Changing a minibinder against a PemK/MazF family toxin

The target, a PemK/MazF family toxin from a type II toxin-antitoxin system of Enterococcaceae: MSTNKERTGRIIIKVEKNHKGRFLKQFDIIFVDFGTGQGHEKQGKRPCIVLSNNIMNRSSSNIVVAPLTKYSNKIDKSGKAKILNTHVILSKKFYKQLPYTSIVQVEDIRSISKDRVVEWIGDLSGRDQELIHGAERFVLGL

The starting binder, a minibinder of 64 residues: MSEREFSEWYRFNMAQIDYILAALSSDDDDDDDDDDDEDDAALLRLLLSILENMFEEFDRFFRQ

In silico complex, binder last:
Amino acid sequence: MSTNKERTGRIIIKVEKNHKGRFLKQFDIIFVDFGTGQGHEKQGKRPCIVLSNNIMNRSSSNIVVAPLTKYSNKIDKSGKAKILNTHVILSKKFYKQLPYTSIVQVEDIRSISKDRVVEWIGDLSGRDQELIHGAERFVLGL
Amino acid sequence: MSEREFSEWYRFNMAQIDYILAALSSDDDDDDDDDDDEDDAALLRLLLSILENMFEEFDRFFRQ
């Protein structure tokens, strides 16, 4: 039943339960497998924020997400950070399950199959949900 | 930029500044020291980027 392997990879087991018919909620933080990369720009497993509303999350085979990237990807060689009003900062100090402080790239909205969800990491606080709404307004000209 | 758009932009950036300051003020008792130092350095660089953007836009909006 319980195994020592699961203690070391405890997150993996929770992810399998979370995406298998589990209710994904708007503003969940999830780990998404974008598949194998063969010349594709975006590949591999990345954290994402669920942006789709809970009606879609419950009834559709797809969800809408915005991916996270490591903060260092927004810092150039000179050490200067280049962030936009479409970027929302998530500190690993507040999100202990994140592997690093991250930038939500709200401008990189995409629809993905629920089958690509491999792990639930957490969910956004109300403050960060409001920041996401702000970034969405900038992205979509609302 | 309209006055409404500027106000929303200002509010968004002030909220992110407040978020970063809260993260920098967080004393993590069970921290991994190396990770916290790198995270603080990252947060400071991101804060500087936000402040630089705000200074430039504030100057454009209110100066002639």
């Amino acid at each position: 039943m319980s195994t020592n392997k699961e203690r070391t990879g405890r997150i993996i087991i929770k992810v399998e339960k979370n995406h298998k018919g589990r209710f994904l909620k708007q503003f969940d933080i999830i780990f998404v497998d974008f598949g194998t990369g063969q010349g594709h720009e975006k590949q591999g497993k990345r954290p994402c924020i669920v942006l789709s509303n809970n009606i879609m999350n419950r009834s559709s085979s797809n969800i809408v997400v915005a991916p996270l990237t490591k903060y260092s990807n927004k810092i150039d060689k000179s050490g200067k950070a280049k962030i936009l009003n479409t970027h929302v900062i998530l500190s690993k100090k507040f999100y202990k399950q994140l592997p690093y402080t991250s930038i939500v790239q709200v401008e990189d909205i995409r629809s993905i199959s629920k089958d690509r969800v491999v792990e639930w990491i957490g969910d956004l606080s109300g403050r960060d949900q409001e920041l996401i709404h702000g970034a969405e307004r900038f992205v979509l000209g609302l | 930029m309209s006055e409404r758009e500027f106000s929303e932009w200002y509010r968004f950036n002030m909220a992110q500044i407040d978020y970063i300051l809260a993260a920098l003020s967080s004393d993590d008792d069970d921290d991994d020291d190396d990770d916290d130092d790198e995270d603080d350095a990252a947060l400071l660089r991101l804060l500087l980027s936000i402040l630089e953007n705000m200074f430039e836009e504030f100057d454009r909006f209110f100066r002639q």

The binder meets the target with two helices joined by an acidic loop. On helix 1, binder F12 lies against target N85, V88, L131, G134, A135 and F138, while binder Q16 and Y19 hydrogen bond to the target backbone along H87 to S91. On helix 2, binder D35, D39 and D40 face the target loop carrying S91, K92 and K93, and binder L46 rests on target I83, I89 and I103.

All structures here are computed models of the complex, and the binding outcomes are predictions drawn from them, not measurements. Each mutant is made from and compared with the template, meaning the best design so far, which at first is the starting binder.

1. Does F12Y+D36E+D39H compromise recognition of the target? Prediction: Yes, recognition is severely compromised. In the template, binder F12 fills a largely nonpolar patch, binder D39 hydrogen bonds to target S91 and T101, and binder D36 only grazes target K93. The mutant cannot be placed reliably, so its contacts are unknown. An added hydroxyl at 12 or a ring at 39 could fit poorly, but neither is tested alone here.

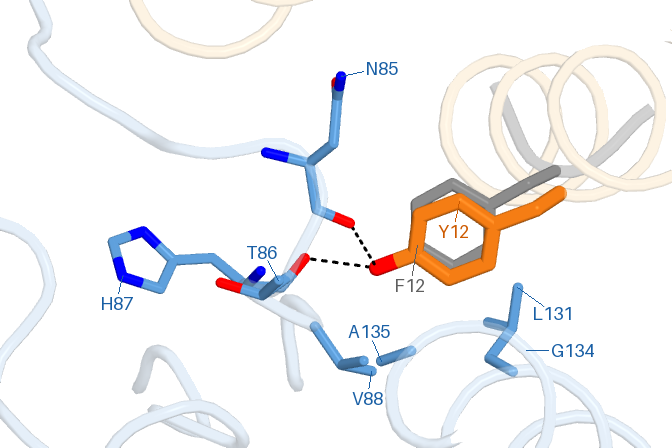
F12Y near target V88, L131 and A135, with the old side chain in gray, the new one in orange and target residues in blue. In every panel, a dashed line is a polar contact in that particular model; the text follows the consensus of the predictions, so the two can differ.

2. Could D40N give the binder a tighter hold on the target? Prediction: No, the hold stays similar. On helix 2, binder D40 forms a salt bridge with target K93, and the neutral asparagine hydrogen bonds to the same lysine. A polar partner appears to be enough, even without the charge. The template keeps D40.

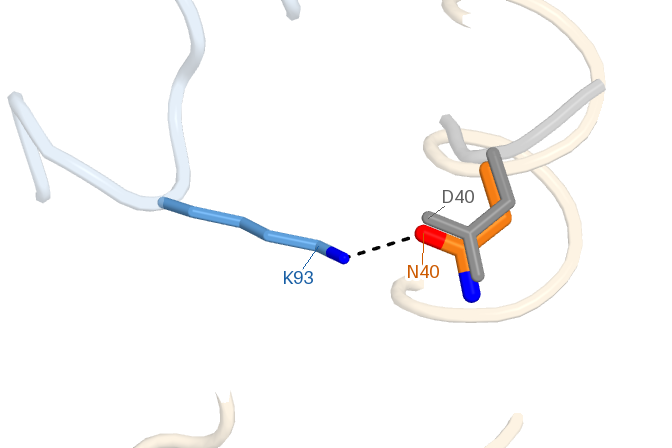
D40N beside target K93.

3. How does D18W+D40W+L46E fare against the target compared with the template? Prediction: It fares far worse. No dependable model of this complex emerges. Binder D18 has little contact to lose, but D40 pairs with target K93 and L46 sits among target isoleucines. Burying a glutamate there is a plausible cause, since it must shed water without gaining a partner, although the bulky tryptophans may contribute.

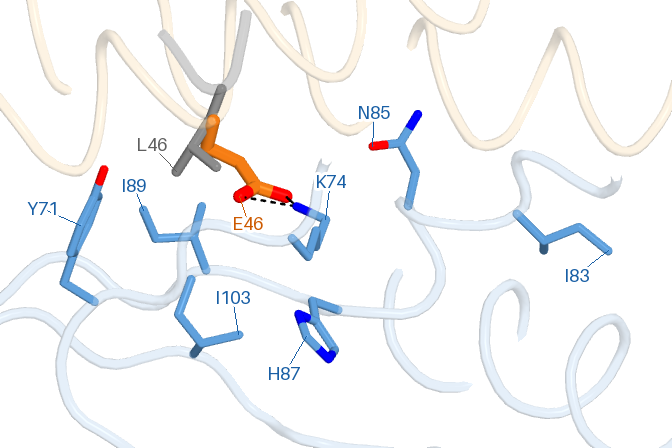
L46E among target I83, I89 and I103.

4. Does N13Y+I20M+D40W bind the target less well than the template? Prediction: Yes, less well. On helix 1, binder Y13 settles against target N85, and M20 touches target I89 as the isoleucine does. Binder W40 gives up the salt bridge to target K93 and finds no lasting replacement, and the backbone of binder A23 loses its hydrogen bond to that lysine. Disturbance around this loop may outweigh the new contacts, though no change is isolated.

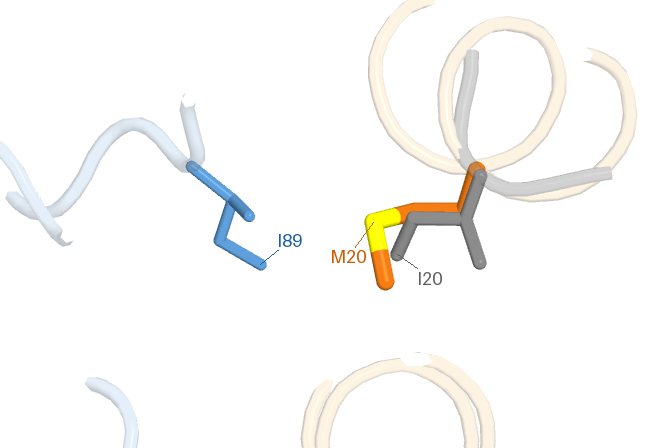
I20M beside target I89, with the old binder superimposed on the new pose.

5. Does F12H compromise recognition of the target? Prediction: No, recognition is essentially unaffected. Binder H12 gives up most of the phenylalanine's nonpolar packing, but stays against target N85 and hydrogen bonds to the backbone of target H87. Elsewhere, binder R4 bonds to the backbone of target L142, while binder D35 loses its salt bridge to target K92. The new polar contacts may offset the losses. The template keeps F12.

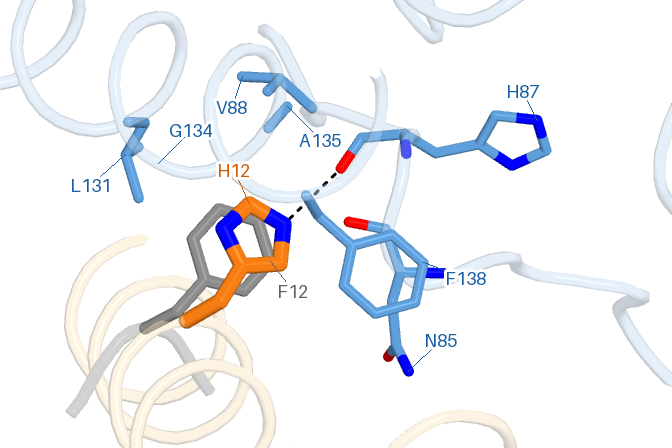
F12H with target N85, H87, L131 and F138.

6. Could D28V tighten the binder's hold on the target? Prediction: No, the hold is much the same. Binder position 28 lies in the connecting loop, where aspartate only brushes target K96 and valine only brushes target K93 and K96. Neighboring binder D29 gains a salt bridge to target K96 without evident benefit, perhaps because charge pairs at the rim compete with water.

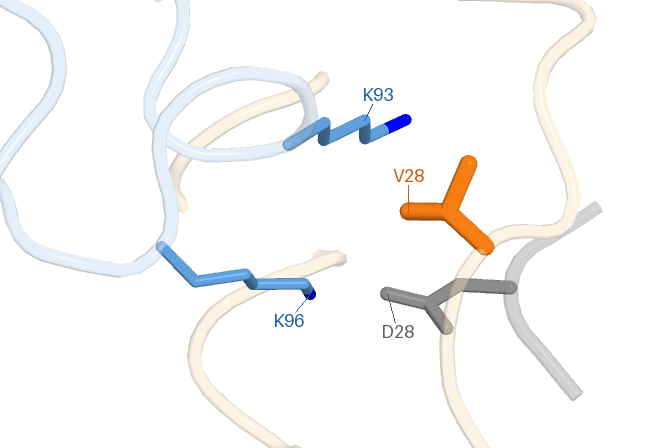
D28V near target K93 and K96, with the old binder overlaid on the new pose.

7. Compared with the template, how does F12V fare against the target? Prediction: It fares worse. Of the broad patch covered by binder F12, valine reaches only target G134, and binder Q16 also loses its packing on target L131. A new hydrogen bond from binder E38 to target Y71 does not make up the difference. Valine seems too short for the site and, unlike histidine, offers no side-chain hydrogen bond in exchange.

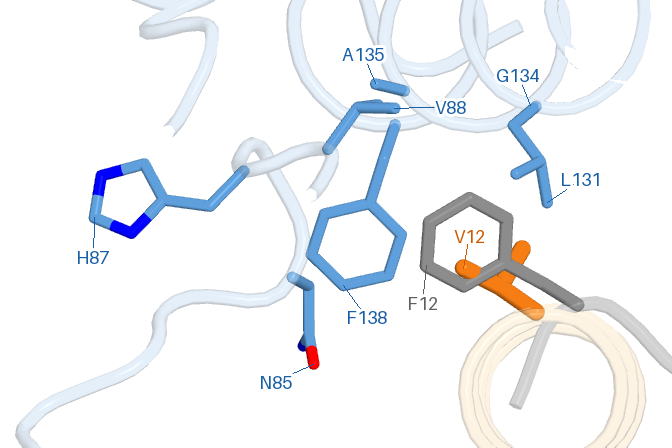
F12V with target V88, L131, G134 and F138.

8. Does A15Y+D28E+D36G bind less well than the template? Prediction: Yes, it binds less well. Binder Y15 lies against target L131, which alanine scarcely reaches, and binder E28 stays peripheral. On helix 2, G36 makes no lasting contact and L46 loses touch with target I83. Glycine's flexibility may loosen that helix, but its effect cannot be separated from the other changes.

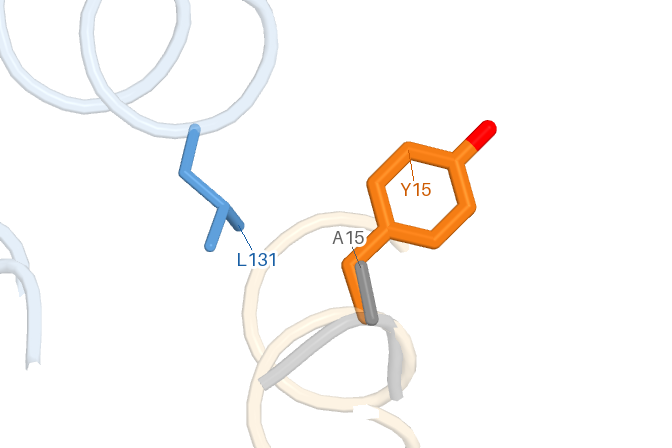
A15Y beside target L131.

9. Is recognition of the target compromised by D18Y+S26E+I50F? Prediction: Yes, it is compromised. Binder Y18 finds no stable partner, E26 meets target F94 and makes a backbone hydrogen bond to target K93, and F50 presses against target I83 and I89. Meanwhile, binder N53 loses its bond to the backbone of target I83, and binder D39 leaves target K92. Larger side chains may displace their neighbors, but the contacts do not settle the cause.

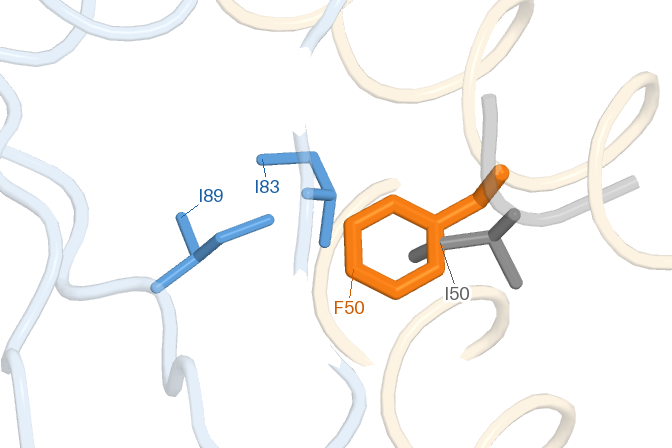
I50F with target I83 and I89.

10. Could Y19R give the binder a tighter hold on the target? Prediction: Yes, a much tighter hold. On helix 1, binder Y19 lies along target I89 to S91, F94 and D128, bonding to the S91 backbone. Arginine keeps the contact with target F94, extends along R127 and L131, hydrogen bonds to S125 and forms a salt bridge with D128. This pairing probably outweighs both repulsion from target R127 and the packing lost at binder Q16, I20 and D39. Y19R is carried forward in the new template.

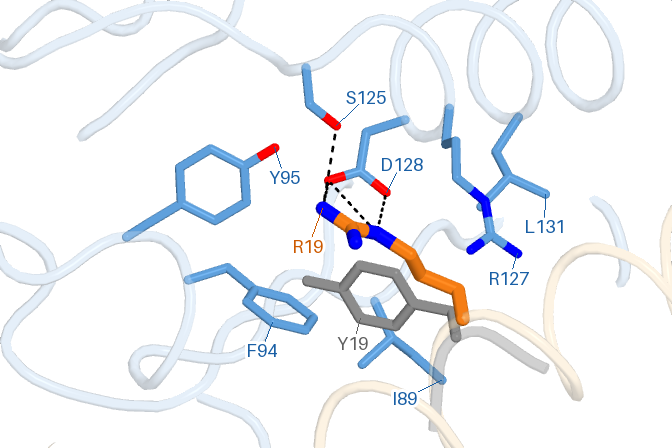
Y19R with target F94, S125, R127, D128 and L131.

11. How does E38D+R45I+L46I fare relative to the template? Prediction: It fares about equally. All three changes lie on binder helix 2. The shorter D38 loses a hydrogen bond to target Y71, I45 gains packing against target I75 and A81, and I46 keeps the leucine's contacts with target I83 and I89. Binder D18 also pairs with target R127. Gains and losses may cancel, and the template stays as it is.

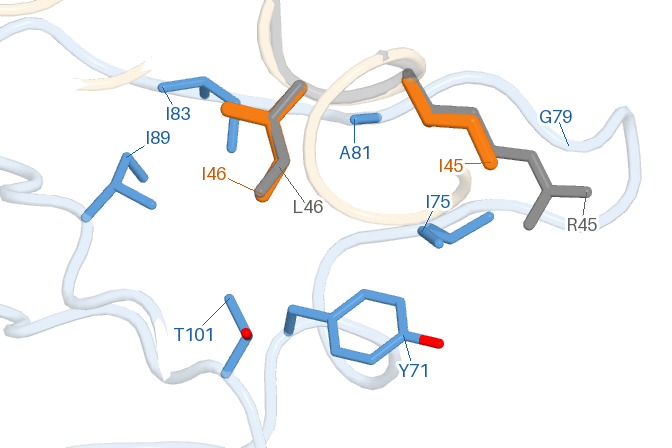
L46I and R45I near target I75, A81, I83 and I89.

12. Does L24M bind the target less well than the template? Prediction: No, about as well. Binder position 24, late in helix 1, only skims target K93 as either leucine or methionine. Binder Q16 regains contact with target L131, to no clear effect. Exchanging similar nonpolar side chains at this edge seems to matter little, and L24 stays.

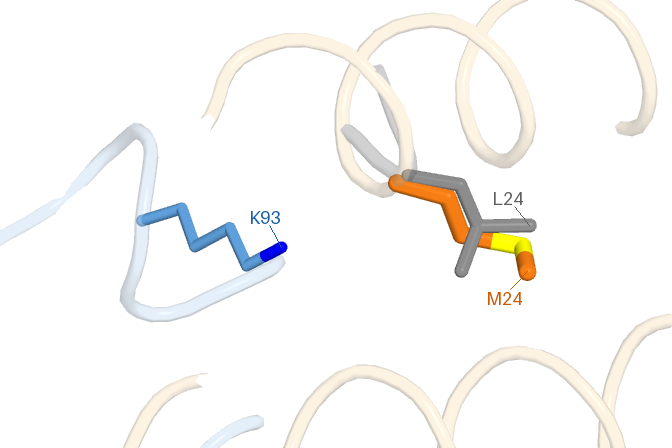
L24M beside target K93.

13. Does F12A compromise recognition of the target? Prediction: Yes, recognition suffers. Where binder F12 spans the patch from target N85 and V88 across to F138, alanine's methyl group hardly reaches target L131. As with valine, the likely cost is nonpolar surface left uncovered with nothing to compensate.

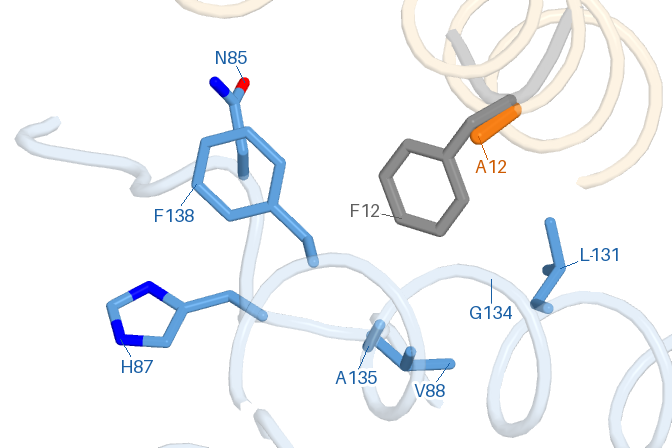
F12A with target N85, V88, L131 and F138.

14. Could D39Y strengthen the binder's hold on the target? Prediction: No, the hold is much looser. Binder D39 hydrogen bonds to target S91 and T101, whereas tyrosine leans on target Y71 and K92. Binder D35 also loses its salt bridge to target K92, though mutant 5 tolerates that loss. The large ring may simply not fit where the aspartate tucks against the target.

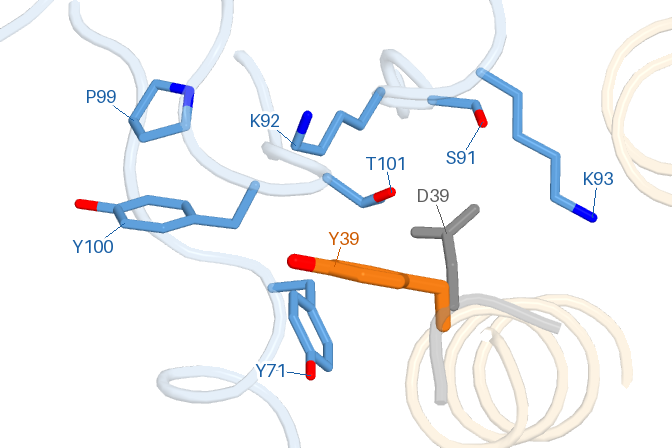
D39Y with target Y71, S91, K92 and T101.

15. How does D35N+R45Q+E52S compare with the template against this target? Prediction: It fares about the same. Along helix 2, the salt bridges from binder D35 to target K92 and from binder E52 to target K80 disappear, while binder Q45 comes to rest on target I75. Those bridges appear dispensable, unless the new packing masks their loss. None of these changes is kept.

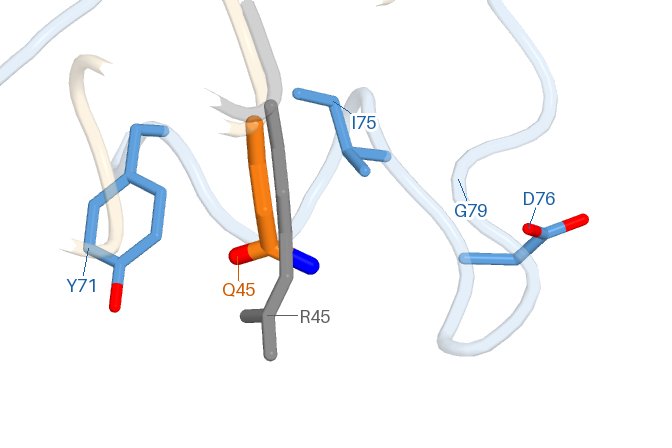
R45Q near target Y71, I75, D76 and G79.

16. Does D39P bind the target less well than the template? Prediction: No, just about as well. Proline gives up the hydrogen bonds to target S91 and T101 and touches target K93. Binder D37 picks up target Y71, while binder D35 releases target K92. Proline is compact and often tolerated near the start of a helix. This suggests that tyrosine's trouble at 39 comes more from bulk than from missing hydrogen bonds. The template keeps D39.

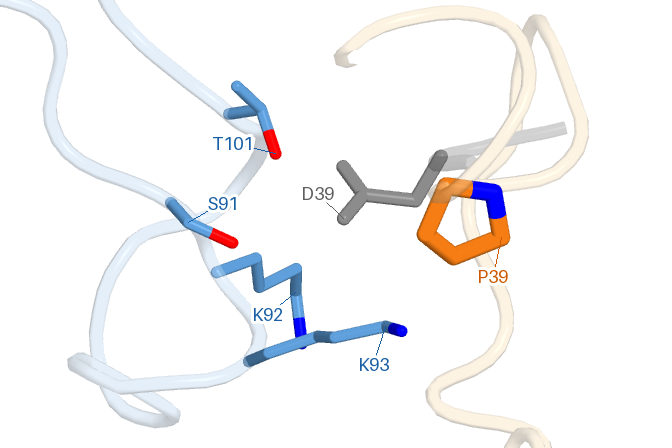
D39P with target S91, K92, K93 and T101.

17. Does W9F+D36N+S49G compromise recognition of the target? Prediction: No, recognition improves. Binder W9 hydrogen bonds to target N85 and touches target F138; the smaller F9 rests on N85, and binder E8 now meets F138. Binder N36 remains marginal, G49 loses serine's bonds to the backbone of target A81 and I83, and binder R11 approaches the like-charged target R137. These contacts do not readily explain the gain, and no single change can be credited. All three are carried forward in the new template.

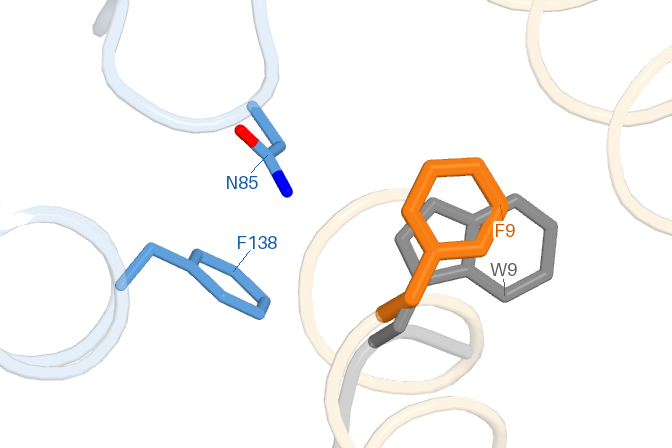
W9F with target N85 and F138.

18. Could D39E give the binder a firmer hold on the target? Prediction: No, the hold stays similar. Glutamate preserves the aspartate's hydrogen bonds to target S91 and T101 and its contact with target K93. Among other shifts, binder N36 gains a bond to target K93 and binder N53 loses its bond to target I83. A slightly longer, flexible acid apparently fits, but the template keeps D39.

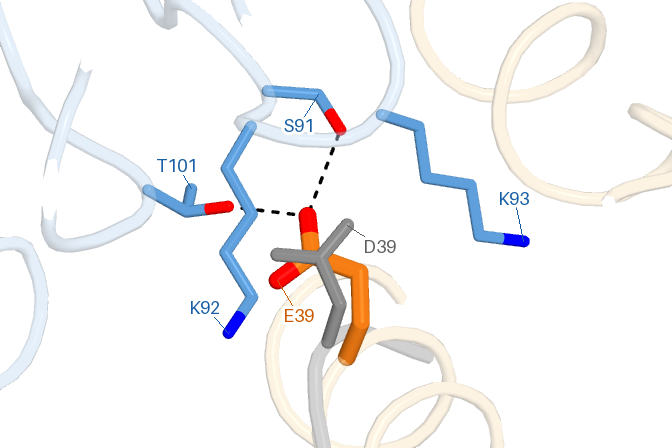
D39E with target S91, K93 and T101.

19. How does F12H fare against the target when made in the present template? Prediction: It fares worse. Binder H12 touches target L131, G134 and F138 but loses target N85, V88 and A135. The hydrogen bond to the target H87 backbone seen in mutant 5 is absent, which may be why a change tolerated there is costly here. The effect of a change can depend on the rest of the binder.

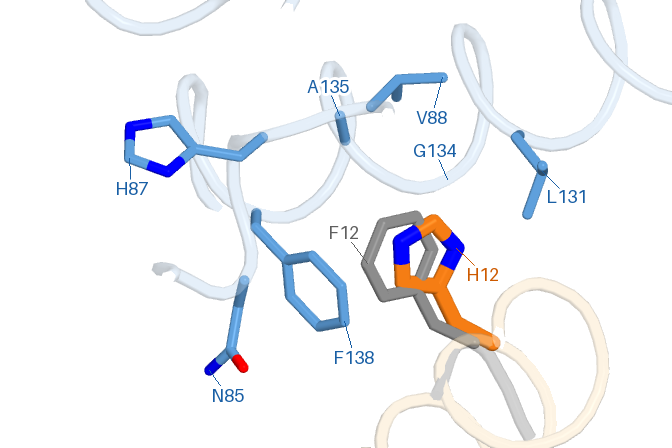
F12H with target H87, L131, G134 and F138.

The best design overall is mutant 17, which carries W9F+Y19R+D36N+S49G. Its interface is modeled with confidence, and it is predicted to bind far better than the starting binder.

Its sequence: MSEREFSEFYRFNMAQIDRILAALSSDDDDDDDDDNDEDDAALLRLLLGILENMFEEFDRFFRQ

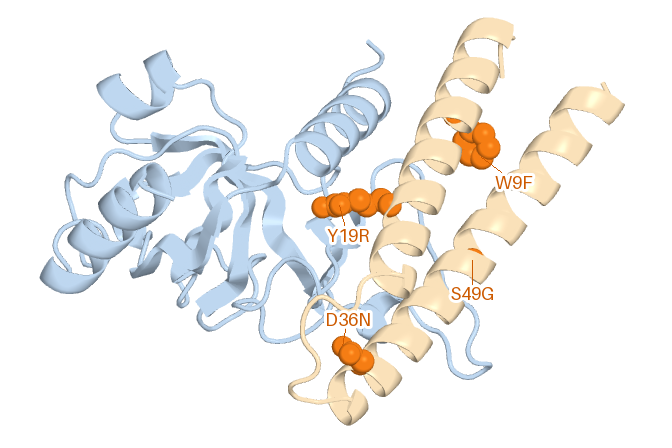
The whole final complex, with the target in pale blue, the binder in pale orange and side chains that differ from the start as orange spheres.

The predictions favor a binder anchored by positions 12 and 19 of helix 1. At 19 they favor arginine, whose long chain can lie along the target and bring a positive charge to target D128. At 12 they favor phenylalanine, covering the patch around target V88, L131 and F138; valine and alanine fall short, and histidine holds up in only one setting. Between them, binder Q16 bonds to the backbone of target H87 and I89, though no mutant tests it. Binder F9, N36 and G49 are favored as a group.

On helix 2, the predictions favor an acid or a compact residue at 39, facing target S91 and T101: aspartate, glutamate and proline all serve. Aspartate or asparagine suits position 40, beside target K93, and leucine or isoleucine suits 46, against target I83 and I89. Binder positions 24, 28, 35, 45 and 52 appear more forgiving. Besides small side chains at 12, the clearest thing to avoid is tyrosine at 39. Tyrosine at 12, aromatic residues at 18, histidine at 39, tryptophan at 40 and glutamate at 46 are also suspect, although each is seen only alongside other changes.